Q: What is the target, and where is its site?

A: It is pyruvate/ketoisovalerate oxidoreductase from Hippea, possibly just one domain. The site comprises a strand and the helices and loops around it. All structures and binding outcomes here are computed predictions, not measurements.

Q: The target sequence is: MKIVILGVGGMGAISLSKTIASMAISKGLSVKSSEIHGMAKKGGLVEIQMKVGEGLNGVVLQGEADFVIVLDERYREYGFAFLKKEGRLLMAEANVREQIAKEFGDVKFVSSYILGLFVKLGDVFIKDDALEVLRNFKDADKNLMAFGRGLK

The starting minibinder is: DDEEDEAVVDRVAREVAASGRVRHEGRGFTLEVEFEDEETANARIRDEAAEFPPVIVIRALRSTLRDALRELLRAVD

A model of the two together, with the target as the first chain:
């Protein structure tokens, strides 16, 4: 499974990639990843490319991703270019980020919300895979609540 | 439910086949489809009724577009 995560600093893109990696490892799946920081300073692009259960490296080419996760809609078109045929793009727009920040006190919890949606729509991971990782987080209660909102 | 979803799938698929794009506003969601090329259609849904309305996109094959639409509708029910 090939995944691309796109966000800006402070939205929890790196934490999301580490959570997915931990979920995969707990299921005995290999993980390879690459982190690409354009202008990550001052809210620039944070790009993470991941391979779960396949591949020798973490490089995801254009048109190859099974999932693209977009935490900031400014990168929707860039993210879409990674998406393979029959792939899925999951996006949180500004209104979602604003409501997450208002309810949970920090926009970073948008990453756990999107993790819920990713688990709901994928067929590799189940709810308990995410719960086993998130319960050990700093601020576990908020991460679990945000995850639950995305899982529905 | 499933019957309503199938009616939406059929309507959207017919309209995009005729005009190359469609925007359908349903009960608590917006569904949009646009042909990208001869084989590919981009299907997008926004769950307007959700407290946090997500956007889900499938880069579908035209041949499997109806299955993609069913998946999007199930994701927002």
């Amino acid at each position: 499974m090939k995944i691309v995560i796109l966000g800006v600093g402070g939205m929890g893109a790196i934490s999301l990639s580490k959570t997915i990696a931990s979920m995969a490892i707990s299921k005995g799946l290999s993980v390879k990843s690459s982190e690409i920081h354009g202008m990550a300073k001052k809210g620039g692009l944070v790009e993470i490319q991941m391979k779960v259960g396949e591949g020798l490296n973490g490089v995801v080419l254009q048109g190859e991703a099974d999932f693209v996760i977009v935490l900031d809609e400014r990168y929707r078109e860039y993210g879409f270019a990674f998406l393979k045929k029959e792939g899925r793009l999951l996006m949180a727009e500004a209104n979602v980020r604003e409501q997450i920040a208002k309810e949970f006190g920090d926009v970073k919890f948008v990453s756990s919300y999107i993790l819920g949606l990713f688990v709901k729509l994928g067929d590799v991971f189940i709810k308990d895979d995410a719960l086993e990782v998130l319960r050990n987080f700093k601020d576990a209660d908020k991460n679990l609540m945000a995850f639950g909102r995305g899982l529905k | 439910d499933d019957e309503e979803d199938e009616a939406v799938v059929d309507r959207v698929a017919r309209e995009v086949a005729a005009s190359g794009r469609v925007r359908h506003e349903g009960r608590g969601f917006t569904l949009e489809v646009e042909f990208e090329d001869e084989e590919t259609a981009n299907a997008r849904i926004r769950d307007e009724a959700a407290e946090f309305p997500p956007v889900i996109v499938i880069r579908a094959l035209r041949s499997t577009l109806r299955d993609a639409l069913r998946e999007l509708l199930r994701a927002v029910d």

How do they meet?

A: The binder's fourth strand pairs with the target's strand through backbone hydrogen bonds, running from target Glu86 to Met91. Each round is compared with the parent, the best design so far.

Q: What does Pro54→Trp + Val55→Ile do?

A: Predicted binding is much weaker. Binder loop residue Pro54 only grazes target Met91, Tyr113 and Leu117, whereas Trp rests against Leu117. On the fourth strand, Ile55 keeps valine's contacts with target Met91 and Glu93. Losing proline's rigidity may matter, but neither mutation is isolated.

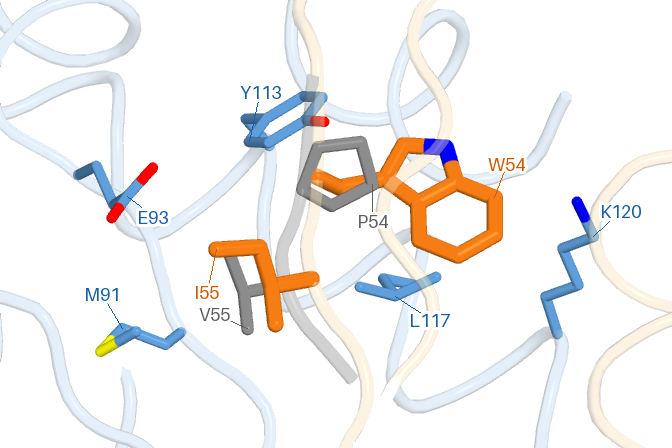
Val55→Ile and Pro54→Trp near target Met91, Glu93 and Leu117, with old side chains gray, new ones orange and target residues blue. These views use one predicted model apiece and draw its polar contacts as dashes; the description keeps to bonds found in a majority of the models.

Q: And Arg46→Lys + Phe52→Glu?

A: The design is far less likely to bind, by the model, which cannot place it reliably. In the parent, Arg46 on the third strand forms a salt bridge with target Glu93, and loop residue Phe52 nestles among target Val96, Gln99, Ile100, Tyr113 and Arg149. A charge probably suits that partly greasy patch poorly, though either mutation could be responsible.

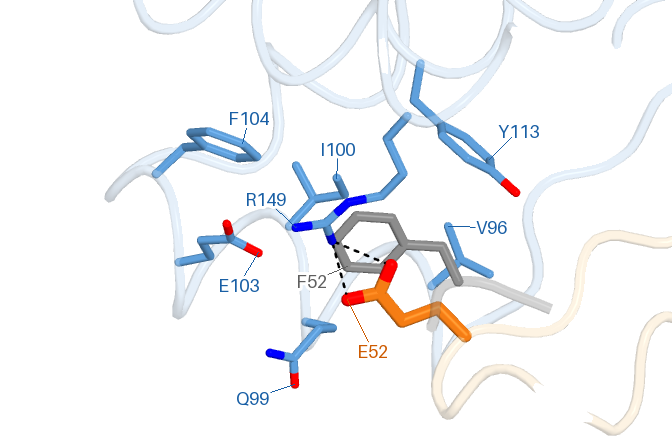
Phe52→Glu among target Val96, Ile100, Tyr113 and Arg149.

Q: What about Arg59→His, on the fourth strand?

A: It is predicted to be strongly deleterious, leaving no dependable binding mode. Arginine lies along target Phe80, Leu83 and Lys85 and hydrogen-bonds to Leu83's backbone, while its own backbone pairs with target Glu86 and Gly87. Histidine presumably lacks the reach for those side-chain contacts.

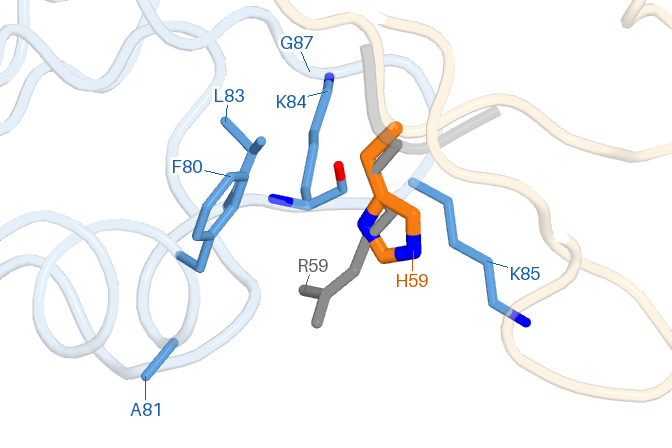
Arg59→His beside target Phe80, Leu83 and Lys85.

Q: How does Phe52→Val fare?

A: Predicted binding is far weaker, and the binder's placement becomes uncertain. Valine is hydrophobic but small, so the patch around target Ile100 and Tyr113 seems to need the ring's size or shape as well.

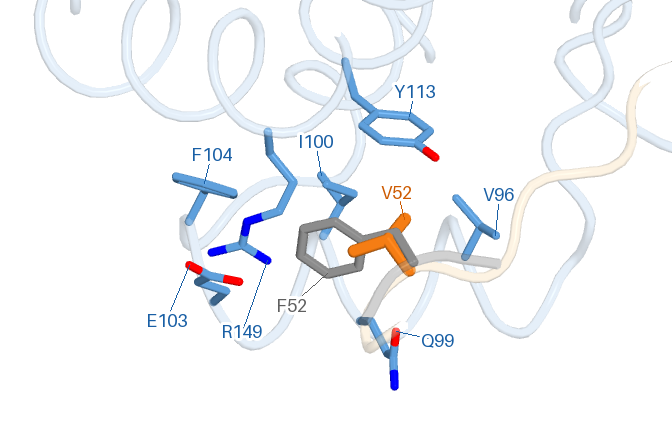
Phe52→Val among target Val96, Ile100 and Tyr113.

Q: And its loop neighbor, Glu51→Asn?

A: The modelled interface deteriorates sharply, with no clear docking. Glutamate forms a salt bridge with target Arg149, despite sitting near the like-charged target Glu103. Asparagine is shorter and uncharged, but which difference matters is unclear.

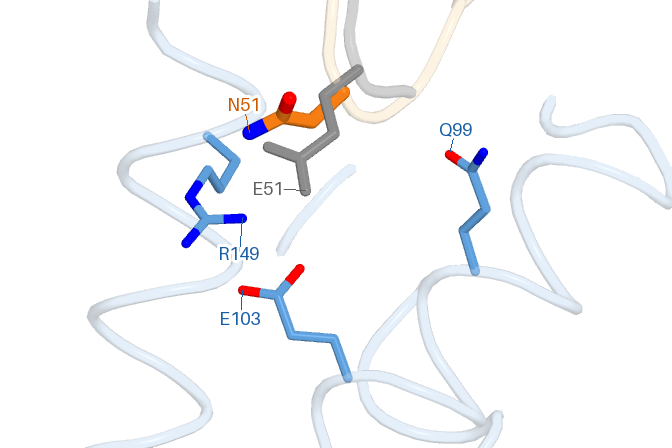
Glu51→Asn near target Gln99, Glu103 and Arg149.

Q: What comes of Thr40→Ile, on the third strand?

A: Predicted binding is stronger, and this becomes the parent. Threonine hardly reaches target Lys85, while isoleucine settles against it, plausibly along the lysine's hydrocarbon stem. The gain comes even though binder Asn42 and Arg59 lose contact with target Phe80, and Arg59 with Lys85.

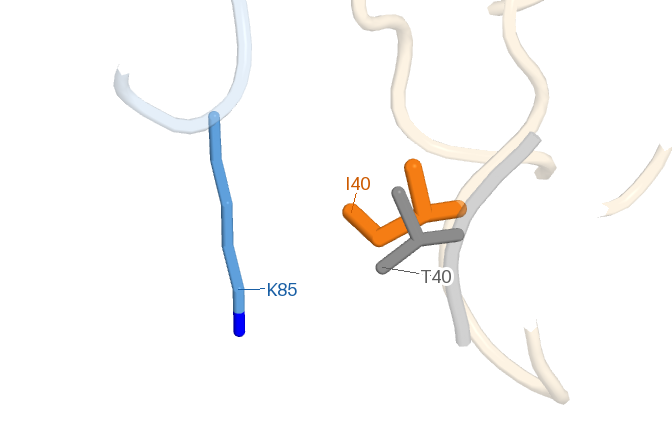
Thr40→Ile beside target Lys85.

Q: What does Asp77→Phe do at the binder's C-terminus?

A: It is predicted to be deleterious. Neither residue touches the target consistently. Binder Asn42 and Arg59 regain target Phe80, while binder Val57, Leu61 and Thr64 lose contacts with target Phe80, Lys85 and Glu86, respectively. These indirect shifts offer no clear explanation.

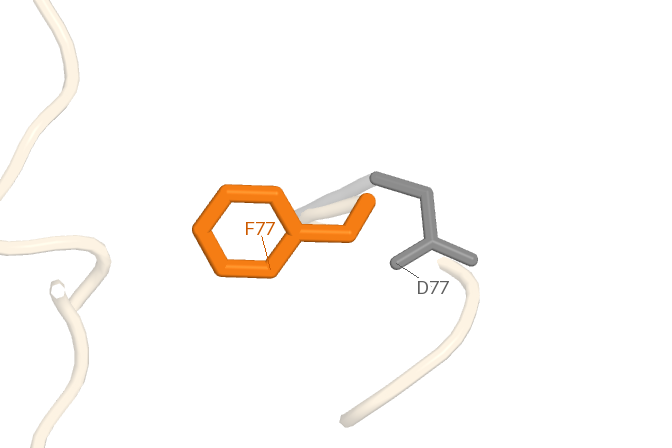
Asp77→Phe, with no target residue close enough to draw.

Q: And Glu39→Asn + Glu71→Asn?

A: By the model, binding is much less likely, and no convincing complex emerges. Binder Glu39, in a loop, pairs with target Lys85, and Glu71, on the second helix, with target Arg88. Losing both salt bridges is a plausible cause, though their shares cannot be separated.

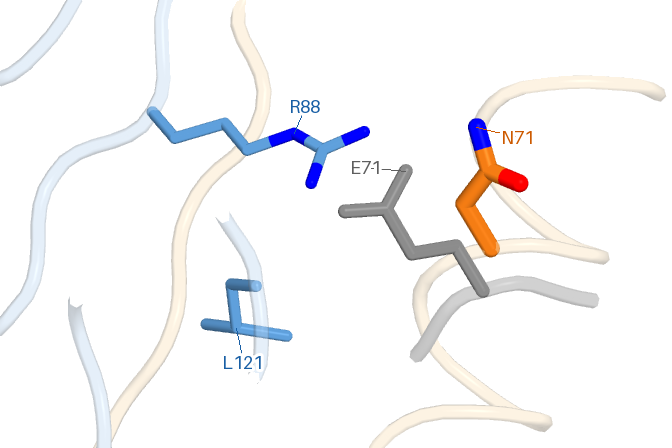
Glu71→Asn near target Arg88 and Leu121.

Q: What happens with Arg46→Phe?

A: Predicted binding is much weaker, with the binder's position unresolved. Phenylalanine cannot replace the salt bridge to target Glu93, which suggests that charge pairing matters here. Whether lysine alone would serve remains unknown.

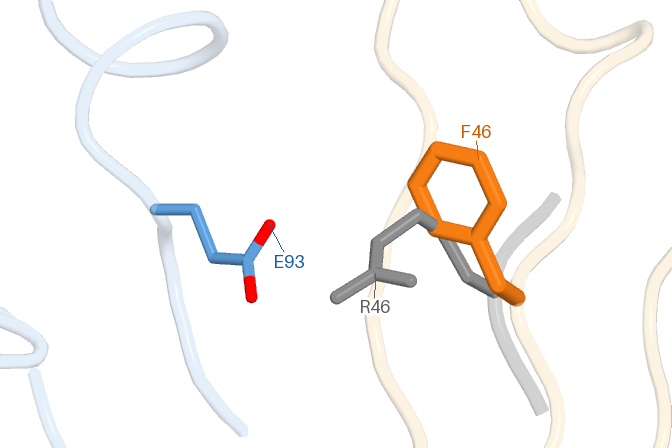
Arg46→Phe beside target Glu93.

Q: How about Val55→Tyr?

A: The modelled interface improves, and the mutation is carried forward. Tyrosine keeps the backbone bond to target Met91 and the contacts with Met91 and Glu93, and also reaches target Arg76. Its polar-tipped ring may suit these mixed surroundings. Elsewhere, binder Pro53 gains a backbone hydrogen bond to target Tyr113, and Asn42 and Arg59 replace Val57 against target Phe80. Binder Glu51 loses its salt bridge.

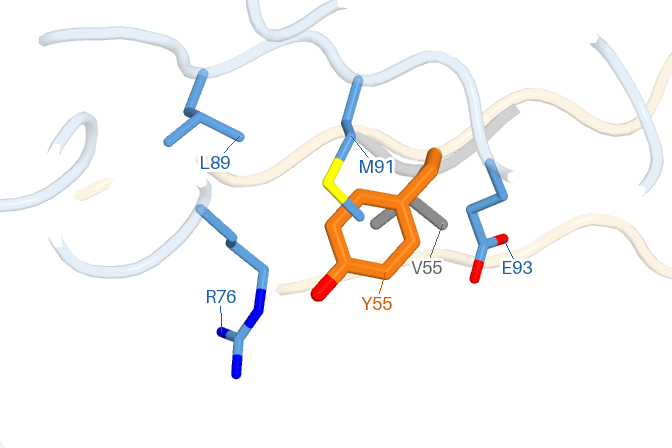
Val55→Tyr near target Arg76, Met91 and Glu93.

Q: What does Glu51→Gln do?

A: It is predicted to be highly deleterious. Glutamine removes the like-charge pairing with target Glu103, hydrogen-bonds to it instead, and adds a backbone hydrogen bond with target Gln99, so the contacts do not explain the result. Both amides fare badly, hinting that the negative charge matters even without a steady salt bridge.

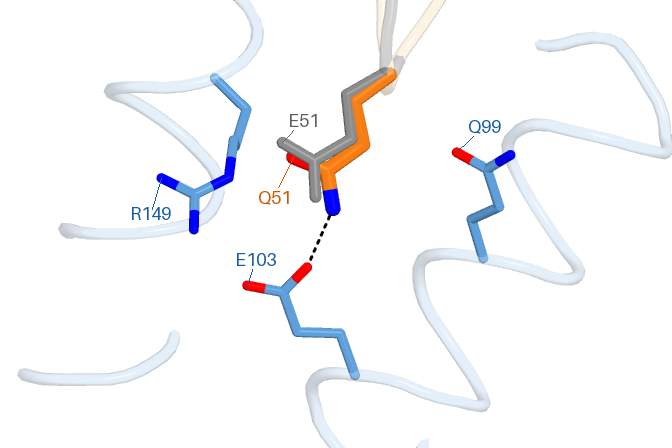
Glu51→Gln near target Gln99, Glu103 and Arg149.

Q: And Asp77→Arg?

A: It is predicted to be about neutral, so the parent stays. Arginine, like aspartate, finds no lasting partner on the target, and binder Val57 loses its side-chain contact with target Leu89.

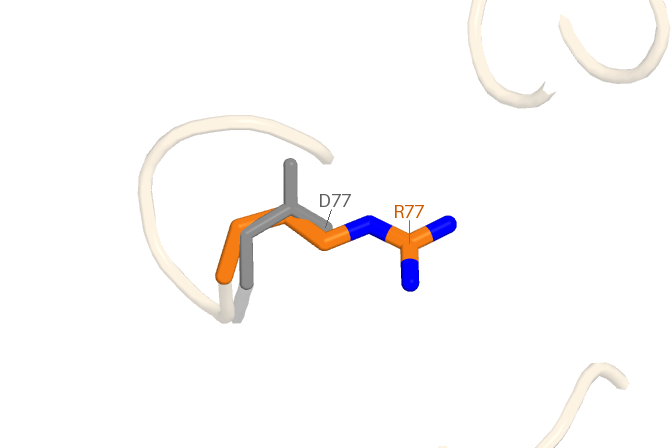
Asp77→Arg, with no target residue within drawing range.

Q: What follows from Asn42→Ile + Ala75→Met?

A: Binding is more likely, by the model, and both mutations join the parent. On the third strand, Ile42 meets target Phe80 as asparagine does, but with a nonpolar surface. On the second helix, Met75 keeps alanine's backbone hydrogen bond to target Lys120 and adds side-chain contact with Lys120 and Leu121. Binder Tyr55 loses target Arg76, and Ile56 loses Leu121. Better hydrophobic coverage may explain the gain, but neither mutation can be credited alone.

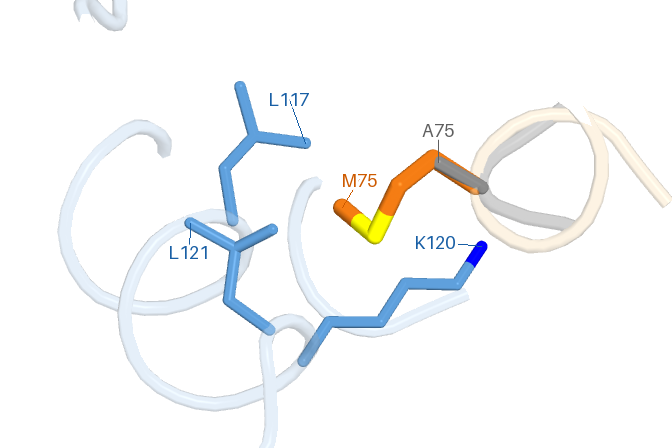
Ala75→Met near target Leu117, Lys120 and Leu121.

Q: What about Ile56→Ser, on the fourth strand?

A: The modelled interface deteriorates severely, and no trustworthy arrangement remains. Isoleucine sits against target Leu90, and a small polar serine probably leaves that hydrophobic surface uncovered.

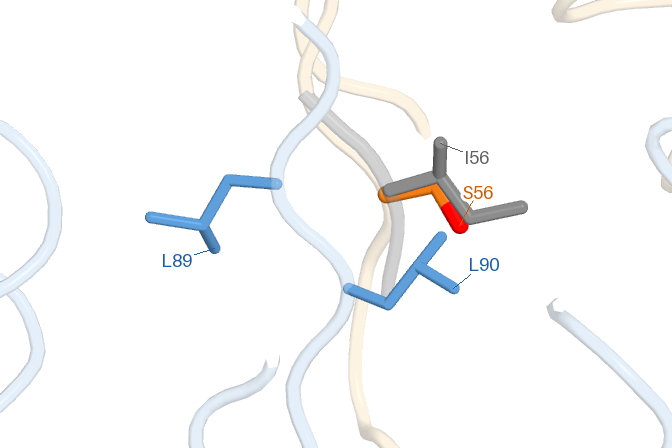
Ile56→Ser, overlaid on the parent's pose, beside target Leu89 and Leu90.

Q: And next door, Val57→Ile?

A: Predicted binding is essentially unchanged, and the parent keeps valine. Both residues touch target Leu89 and pair with its backbone, so the extra carbon apparently adds little.

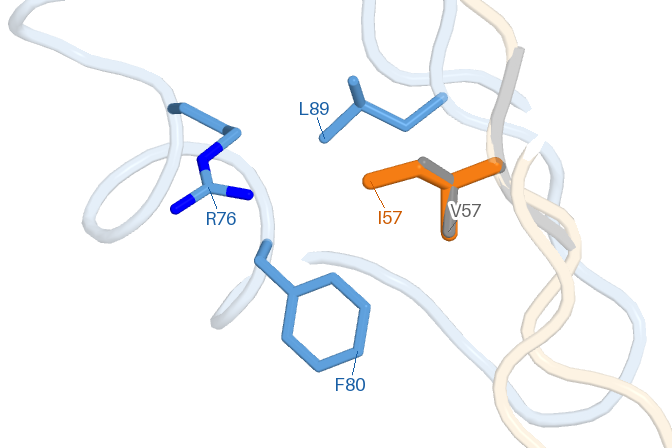
Val57→Ile near target Arg76, Phe80 and Leu89.

Q: How does Leu61→Trp fare, further along that strand?

A: Predicted binding is weaker. Tryptophan keeps leucine's contacts with target Lys85 and Glu86 and adds a hydrogen bond to Glu86, while binder Tyr55 regains target Arg76. However, binder Glu39 loses its salt bridge to Lys85, perhaps because the bulky ring disturbs the lysine.

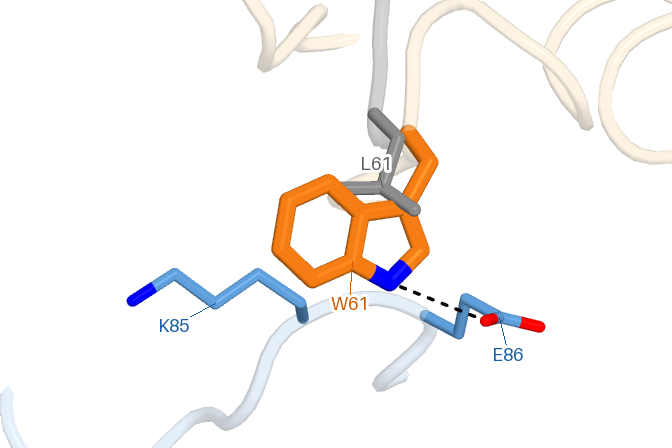
Leu61→Trp beside target Lys85 and Glu86.

Q: Which design is best overall?

A: The one carrying Thr40→Ile + Asn42→Ile + Val55→Tyr + Ala75→Met. Its predicted binding is far stronger than the starting design's, and its interface is modelled with confidence.

Its sequence is: DDEEDEAVVDRVAREVAASGRVRHEGRGFTLEVEFEDEEIAIARIRDEAAEFPPYIVIRALRSTLRDALRELLRMVD

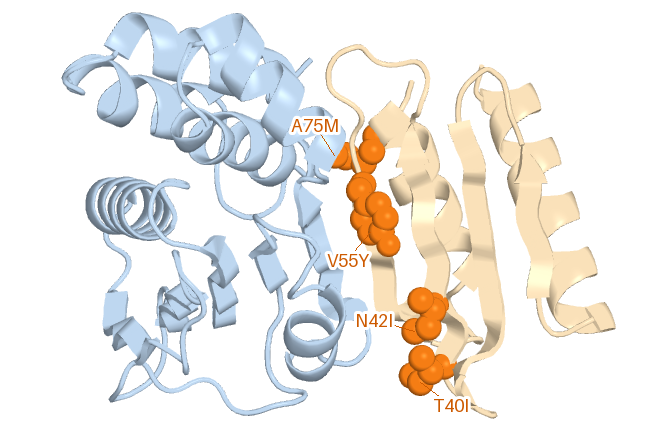
The final complex, with the target pale blue, the binder pale orange and side chains that differ from the start as orange spheres.

Q: What does this target want from a binder?

A: The predictions favor backbone pairing with the target's strand through binder positions 55, 57 and 59. Around it, they favor Phe52's ring against target Ile100 and Tyr113, hydrophobic Ile56 on target Leu90, Tyr55 over target Met91 and Glu93, and Ile40 against target Lys85. Valine and isoleucine both suit position 57. Nonpolar Ile42 and Met75, against target Phe80 and Leu121, are supported only as a pair.

They also favor keeping binder Arg59 reaching to target Leu83, Arg46 opposite target Glu93, the acidic Glu51, and Glu39 and Glu71, judged together, facing target Lys85 and Arg88. They argue against shrinking Phe52 or Ile56, replacing those charges with neutral side chains, and placing bulky aromatics at 61, 77 or possibly 54.